Designing a helical minibinder against Cellulomonas thioredoxin

A methionine at the end of a helix marks this site on Cellulomonas thioredoxin, with an aspartate and an arginine flanking it and leucines and phenylalanines nearby. The structures and outcomes described here are model predictions, untested by experiment.

Target sequence: MSTVDVTDLTFEHEVLRSDLPVVVDFWAEWCGPCRLVSPVIEELSEEYAGRVKFVKVDTEENPGLREDMRVQSIPYLAFFTGGELENGLIGARPKAVIKEAVEELLAARETQSGS

Starting binder, 74 residues: NHDLRELERYAERKIRRLRRAKRRGDESAIRYLRMLASVYRWQGEQLAIKYPEAVEDFRSFMRAADEMERILAQ

Here is the predicted structure of the unmutated complex.
């Protein structure tokens, strides 16, 4: 169990200043399909512990991030490195699709670091 | 149409906030607004690919990202 709940107030510390790539799961209690994604995120957080940080943002409790990032459809997974958005996945996706995006995020970071 | 004006006013407020943050050396605000510029860039690119008929919407996102990136590079 490695996911972190992140808020409007903690987003900078937990996501923007993270030394690891970060996957942000934007969700809400009323969102049925979000329940399909949540266990996948928990599994991946364990699988990638120490390499990728997984966090969750409740869009009902965090209107600042929702408005500023214009999150209009959930579930939404946002992929960050170095405090900048690299990719996003809208809608509930199978674990294989999400894992592929995580691997691409890791590959992109290594290229930036090695180059 | 009126959604575009709201988007442009919203983007203008973020651009003003970024200019102020740069002037003051407010690194936390600069970091947050750099992140927002990357979000608007990505959203504009996705709209251009998936919804080419919404050209005015993604032009607004792209223009906002362009301006913010210019300020960040100064």

The binder's second helix lies across the target's Met69, reaching from Glu12 and Leu16 on a target helix to the strand carrying Glu84 and Leu85. Its first helix meets target Glu67, Asp68 and Arg70. All substitutions are in the binder, and each trial is compared with the parent sequence, the best design so far.

Trial 1 combines Ser28His, Tyr32Arg, Met35Gln and Gln43Phe, and the computed outcome is strongly negative for binding. The variant cannot be placed with confidence, so we can only reason from the old contacts. Met35 sits against target Phe11, Leu16, Met69 and Phe80, probably poor surroundings for a polar amide, and the other replaced residues all supply hydrogen bonds.

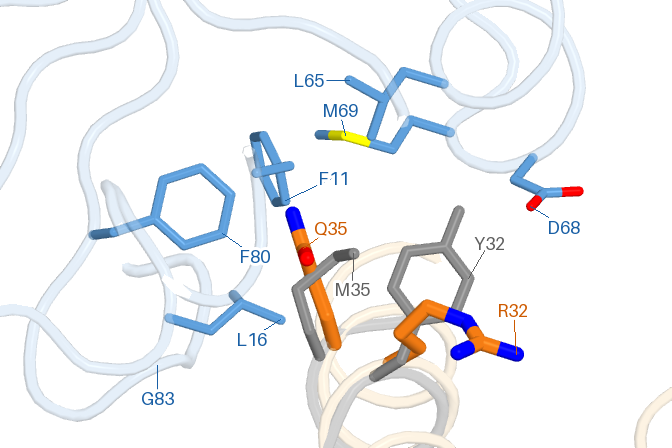
Met35Gln and Tyr32Arg laid onto the earlier pose, with old side chains gray, new ones orange and target residues, including Phe11, Asp68 and Met69, blue. Here and below, any dashes link polar atoms that lie close in one sampled model; only those that persist from model to model count as bonds in the text.

In trial 2, the model suggests that Tyr10Met, Arg34Phe and Val39Ala leave affinity far lower than before. No reliable pose emerges. Methionine cannot reproduce Tyr10's hydrogen bonds to target Glu67 and Asp68, and alanine would cover less of target Met69 and Leu85 than Val39 does.

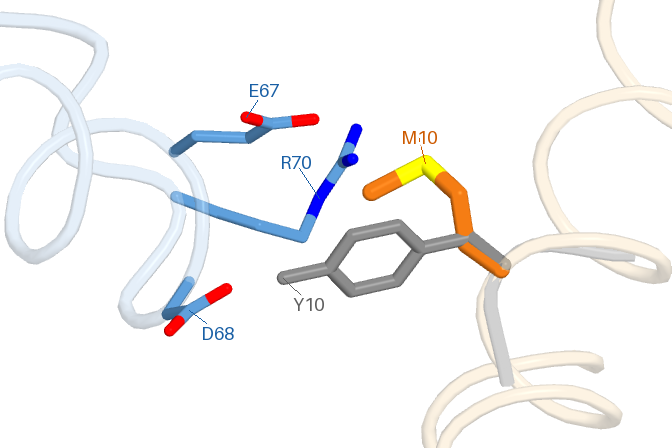
Tyr10Met laid onto the earlier pose beside target Glu67, Asp68 and Arg70.

Predicted binding strength for trial 3, with Tyr10Met, Tyr32Arg, Leu36Trp and Trp42Arg, seems far lower than for the parent sequence. Its placement is uncertain. Tryptophan may be too large where Leu36 meets target Asp68 and Met69, while arginine gives up the broad ring that Trp42 lays on target Leu85, Asn87 and Gly88.

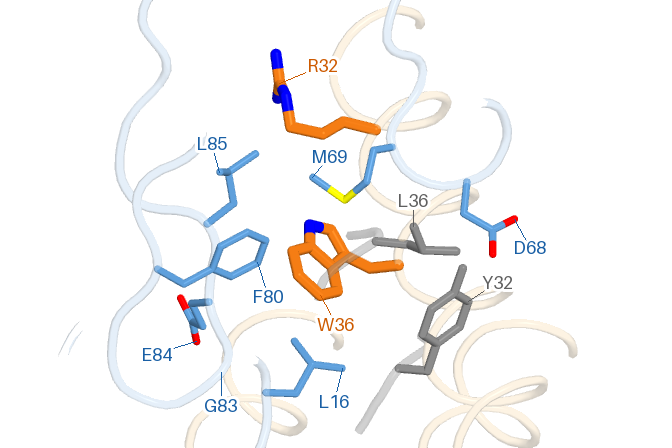
Leu36Trp and Tyr32Arg with target Leu16, Asp68, Met69 and Leu85.

Carrying Arg31Trp, Leu36Asn and Val39Ile in trial 4, the binder is predicted to bind much worse, and it finds no convincing pose. Tryptophan cannot keep Arg31's salt bridge to target Glu12, and asparagine puts a polar group beside target Met69. In this company we cannot judge the conservative Val39Ile.

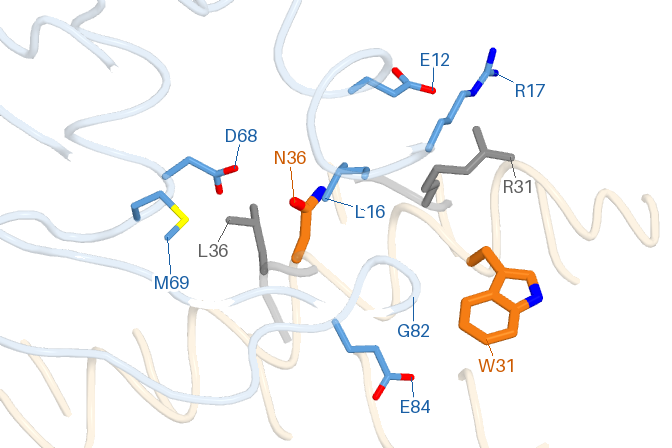
Arg31Trp and Leu36Asn with target Glu12, Arg17, Asp68 and Met69.

In trial 5, Asp3Glu, Lys50Ala and Ala65Leu, one in each helix, leave the design a stronger binder in the model. None of these positions touches the target steadily before or after, and binder Phe61 loses its contact with target Arg70, so the contacts do not explain the gain. Greater stability of the helical bundle is one possibility. All three substitutions enter the parent sequence.

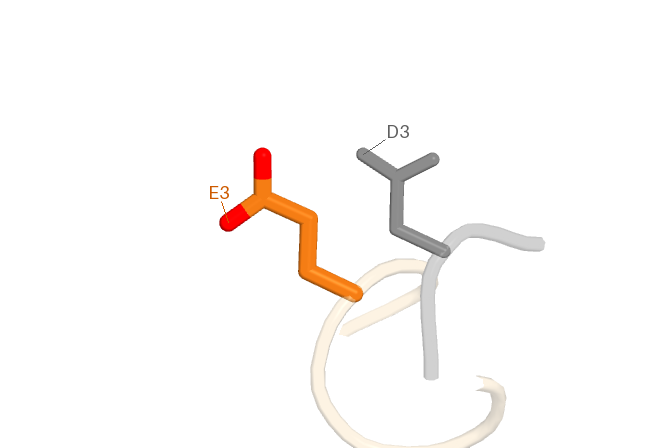
Asp3Glu, with no target residue near enough to draw.

The trial 6 variant, Leu7Ser, Tyr32Trp, Met35Pro and Gln43Asn, shows much poorer predicted binding. There is no trustworthy pose to inspect, but proline likely distorts the second helix right at the target's hydrophobic patch. Asparagine may also fall short of the target Met69 backbone, to which Gln43 hydrogen-bonds.

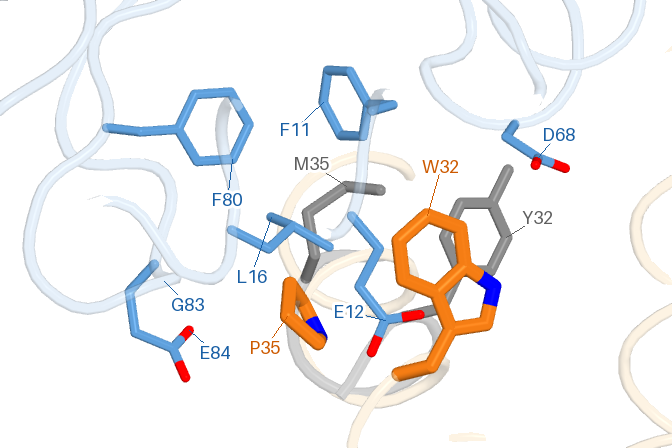
Met35Pro and Tyr32Trp with target Phe11, Leu16, Asp68 and Phe80.

Trial 7 makes Arg31Ile, Met35Gln and Val39Trp, with a computed outcome that is strongly negative for binding. The pose is unresolved. Besides removing the charge that pairs with target Glu12, this set makes binder position 35 polar and puts a bulky ring where valine fits against target Met69 and Leu85. Any of these could contribute.

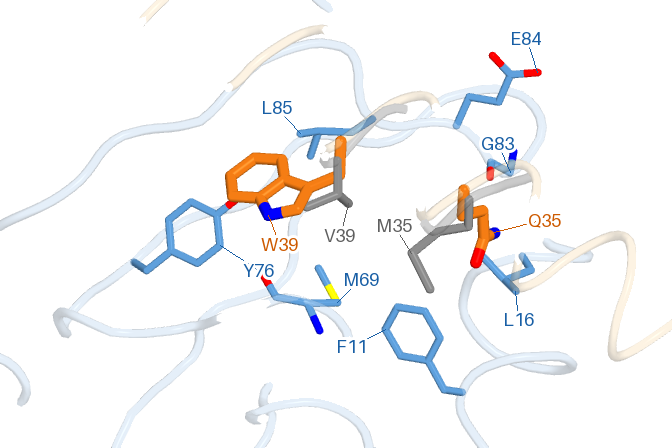
Val39Trp and Met35Gln laid onto the earlier pose near target Phe11, Met69 and Leu85.

For trial 8, the model suggests that Tyr10Trp, Glu12Arg and Arg34Lys leave affinity about where it was. Trp10 rests against target Glu67 and Asp68, which the parent's tyrosine only grazes, and Lys34 adds a salt bridge to target Glu84. Binder position 12 has no steady contact either way. The added contacts bring no net gain, and the parent sequence stays.

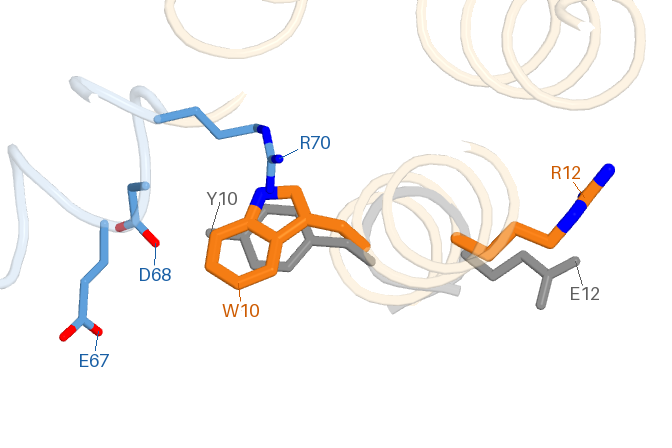
Tyr10Trp and Glu12Arg with target Glu67, Asp68 and Arg70.

Predicted binding strength for trial 9, with Tyr10His, Tyr32Phe and Arg34Lys, seems higher than for the parent sequence. His10 lies against target Arg70, to which binder Gln43 gains a hydrogen bond. Phe32 gives up the hydrogen bond to target Asp68 but adds hydrophobic contact with target Leu16 and Leu65, and Lys34 again pairs with target Glu84. The contributions cannot be separated, and all three are carried forward.

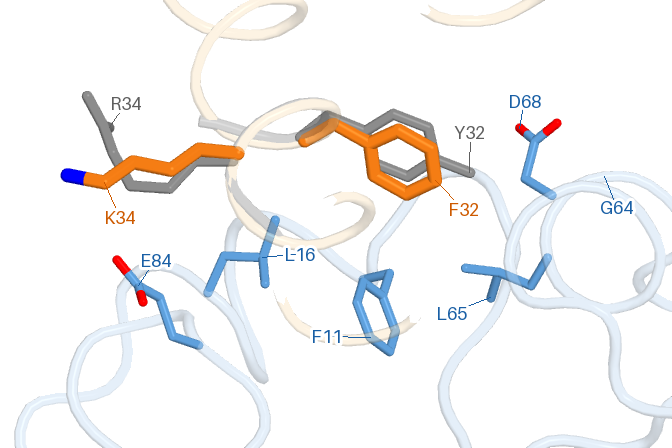
Tyr32Phe and Arg34Lys with target Leu16, Leu65, Asp68 and Glu84.

Carrying Met35Trp, Val39Phe and Gln43Asp in trial 10, the binder is expected to bind far worse. The model cannot settle on a pose. Binder positions 35 and 39 remain hydrophobic, so the trouble there may be size, with both rings crowding target Met69. Aspartate, meanwhile, lacks glutamine's reach and hydrogen-bond donor.

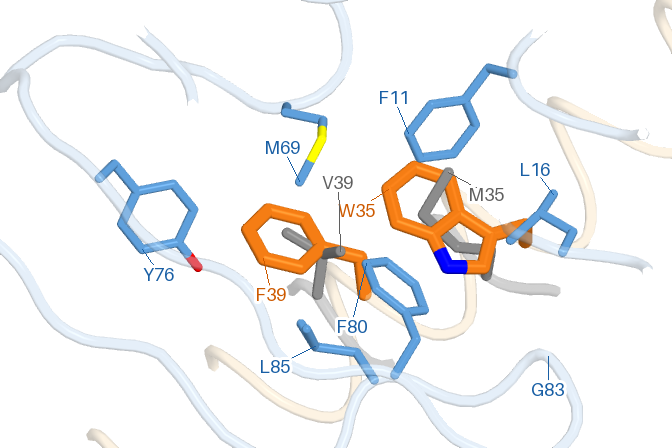
Met35Trp and Val39Phe with target Phe11, Met69, Phe80 and Leu85.

In trial 11, the reversions His10Tyr, Phe32Tyr and Leu65Ala leave a much weaker predicted binder. The tyrosines recover hydrogen bonds around target Glu67 and Asp68, yet binder Lys14 and Arg17 lose their packing and salt bridge, respectively, with Asp68, and binder Tyr40 comes off target Arg70. Binder Leu65 has no steady target contact but may support the bundle behind the interface.

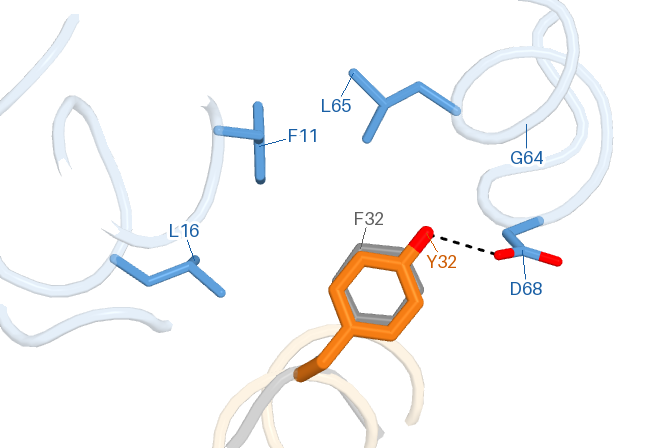
Phe32Tyr with target Leu16, Leu65 and Asp68.

The trial 12 variant, Leu36Thr, Tyr40His and Gln43Asp, shows far poorer computed binding. Asp43 does form a salt bridge with target Arg70. However, binder positions 40 and 43 lose their hydrogen bonds to the target backbone at Asp68 and Met69, Thr36 no longer reaches Met69, and first-helix contacts fall away. The new charge pair apparently cannot make up for that close fit.

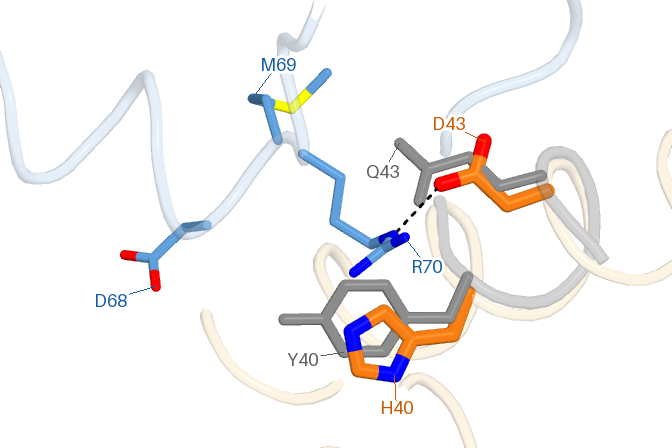
Gln43Asp and Tyr40His with target Asp68, Met69 and Arg70.

Trial 13 introduces Ser28Glu, Ser38Ala and Val39Gln, and the computed outcome is strongly negative for binding, with no dependable pose. Glutamate may repel target Glu12, the hydrogen-bond partner of Ser28. Alanine removes the hydroxyl that Ser38 offers the target Leu85 backbone, and glutamine brings polarity to valine's hydrophobic seat.

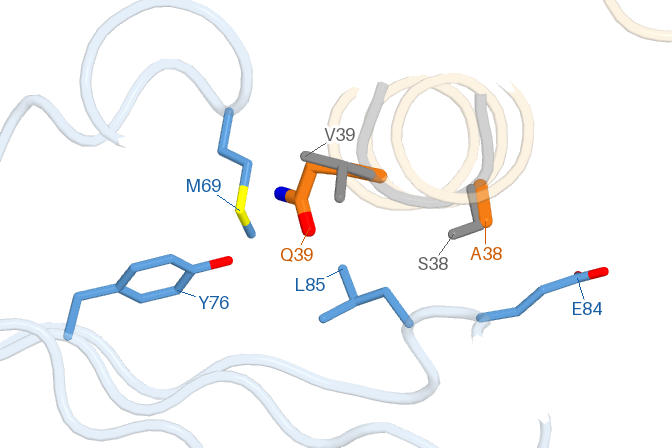
Val39Gln and Ser38Ala laid onto the earlier pose near target Met69, Glu84 and Leu85.

In trial 14, the model suggests that Met35Val, Trp42Ser and Gln43Asp leave affinity far lower than before. The binding geometry is again uncertain. Valine probably cannot reach across the target's hydrophobic patch as methionine does, serine would uncover the target strand around Gly88, and aspartate likely forfeits the bond to the target Met69 backbone.

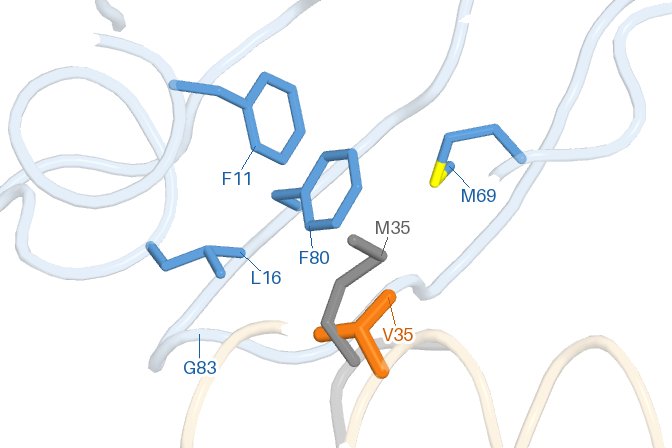
Met35Val with target Phe11, Leu16, Met69 and Phe80.

Predicted binding strength for trial 15, with His10Tyr, Glu12Arg, Phe32Tyr and Asp66Arg, seems higher than for the parent sequence, and all four are kept. Tyr10 retains the contact with target Arg70 and adds a hydrogen bond to target Glu67, while Tyr32 trades contact with target Leu65 for a hydrogen bond to target Asp68. The same tyrosines appear in trial 11, so the difference lies in keeping binder Leu65, adding the arginines, or both. Neither arginine touches the target steadily, though a more positive binder may suit this acidic surface.

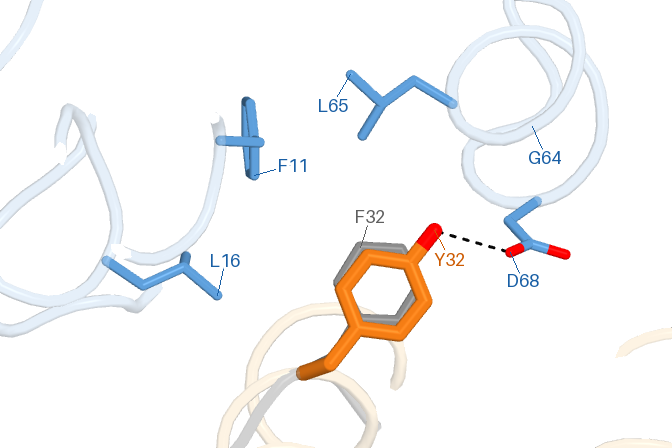
Phe32Tyr with target Phe11, Leu16, Leu65 and Asp68.

Carrying Ser28Leu, Arg31Tyr and Tyr40Leu in trial 16, the binder is predicted to bind much worse. Target Glu12 loses its hydrogen bond from Ser28 and its salt bridge from Arg31, and Leu40 makes no steady contact where tyrosine reached the target's Asp68 backbone and Arg70. Tyr31 gains a hydrogen bond to the target Leu16 backbone, seemingly too little compensation.

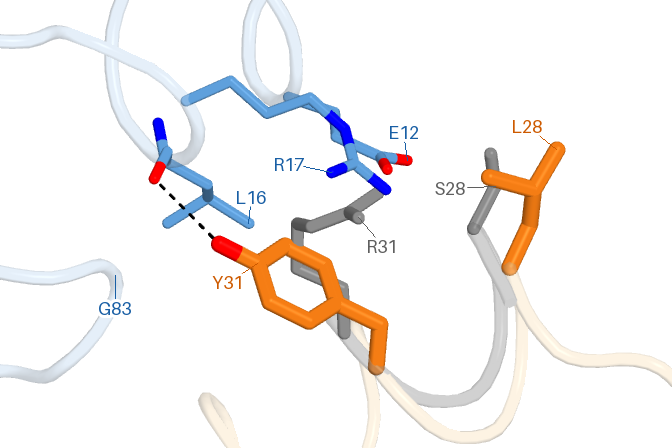
Arg31Tyr and Ser28Leu with target Glu12, Leu16 and Arg17.

The trial 17 variant, Tyr10Trp, Arg31Leu and Leu36Asn, shows poorer predicted binding. Trp10 and Leu31 preserve the packing but lose, respectively, the hydrogen bond to target Glu67 and the salt bridge to target Glu12. Asn36 misses target Met69 and only brushes Asp68, which also loses its polar links to binder Arg17 and Tyr40. The retained packing appears insufficient to offset these losses.

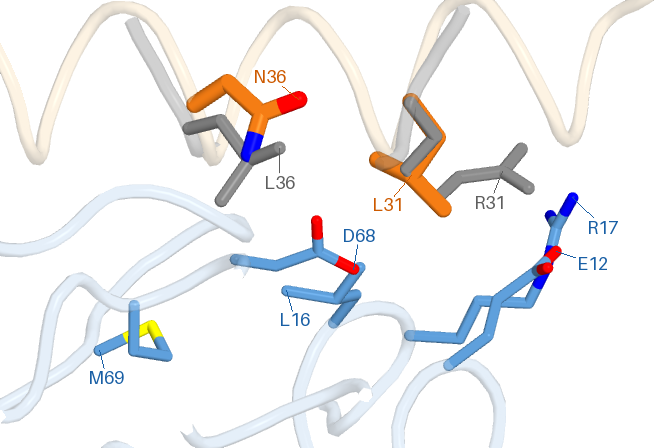
Arg31Leu and Leu36Asn with target Glu12, Leu16, Asp68 and Met69.

The best design is therefore that of trial 15, with a confidently modelled interface and far better predicted binding than the start. It differs from the start by Asp3Glu, Glu12Arg, Arg34Lys, Lys50Ala, Ala65Leu and Asp66Arg. Of these residues, only Glu3 and Lys34 contact the target steadily in the final model, through salt bridges to its Arg70 and Glu84, respectively.

Final binder: NHELRELERYARRKIRRLRRAKRRGDESAIRYLKMLASVYRWQGEQLAIAYPEAVEDFRSFMRALREMERILAQ

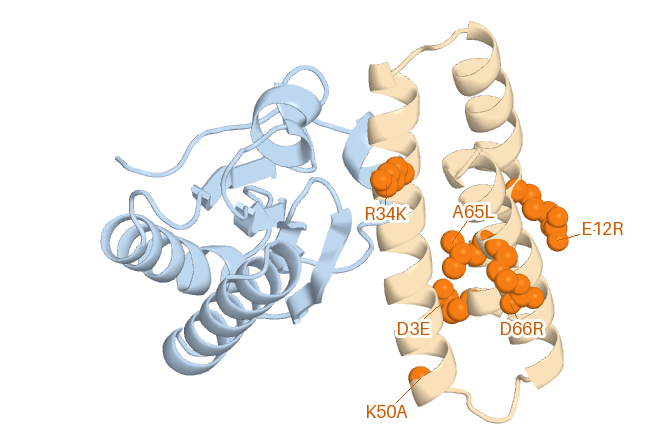
The whole final complex, with the target pale blue, the binder pale orange and side chains that differ from the start as orange spheres.

Because every trial changes several residues, the preferences at single positions are inferences. The predictions favor a second helix with medium-sized hydrophobic side chains, Met35, Leu36 and Val39, around target Met69, and a broad ring, Trp42, on the neighboring strand. Beside them, binder Ser38, Tyr40 and Gln43 supply hydrogen bonds to the target backbone. At the rim, the predictions favor polar and charged partners for the target's acids: Ser28 and Arg31 for its Glu12, Lys14 and Arg17 for its Asp68, and Lys34 for its Glu84.

Binder positions 10 and 32 accept more than one aromatic residue, depending on context, and positions away from the interface are worth varying. The predictions argue against bulky rings, shorter side chains, polar groups or proline in the hydrophobic center, and against giving up backbone hydrogen bonds for a new salt bridge.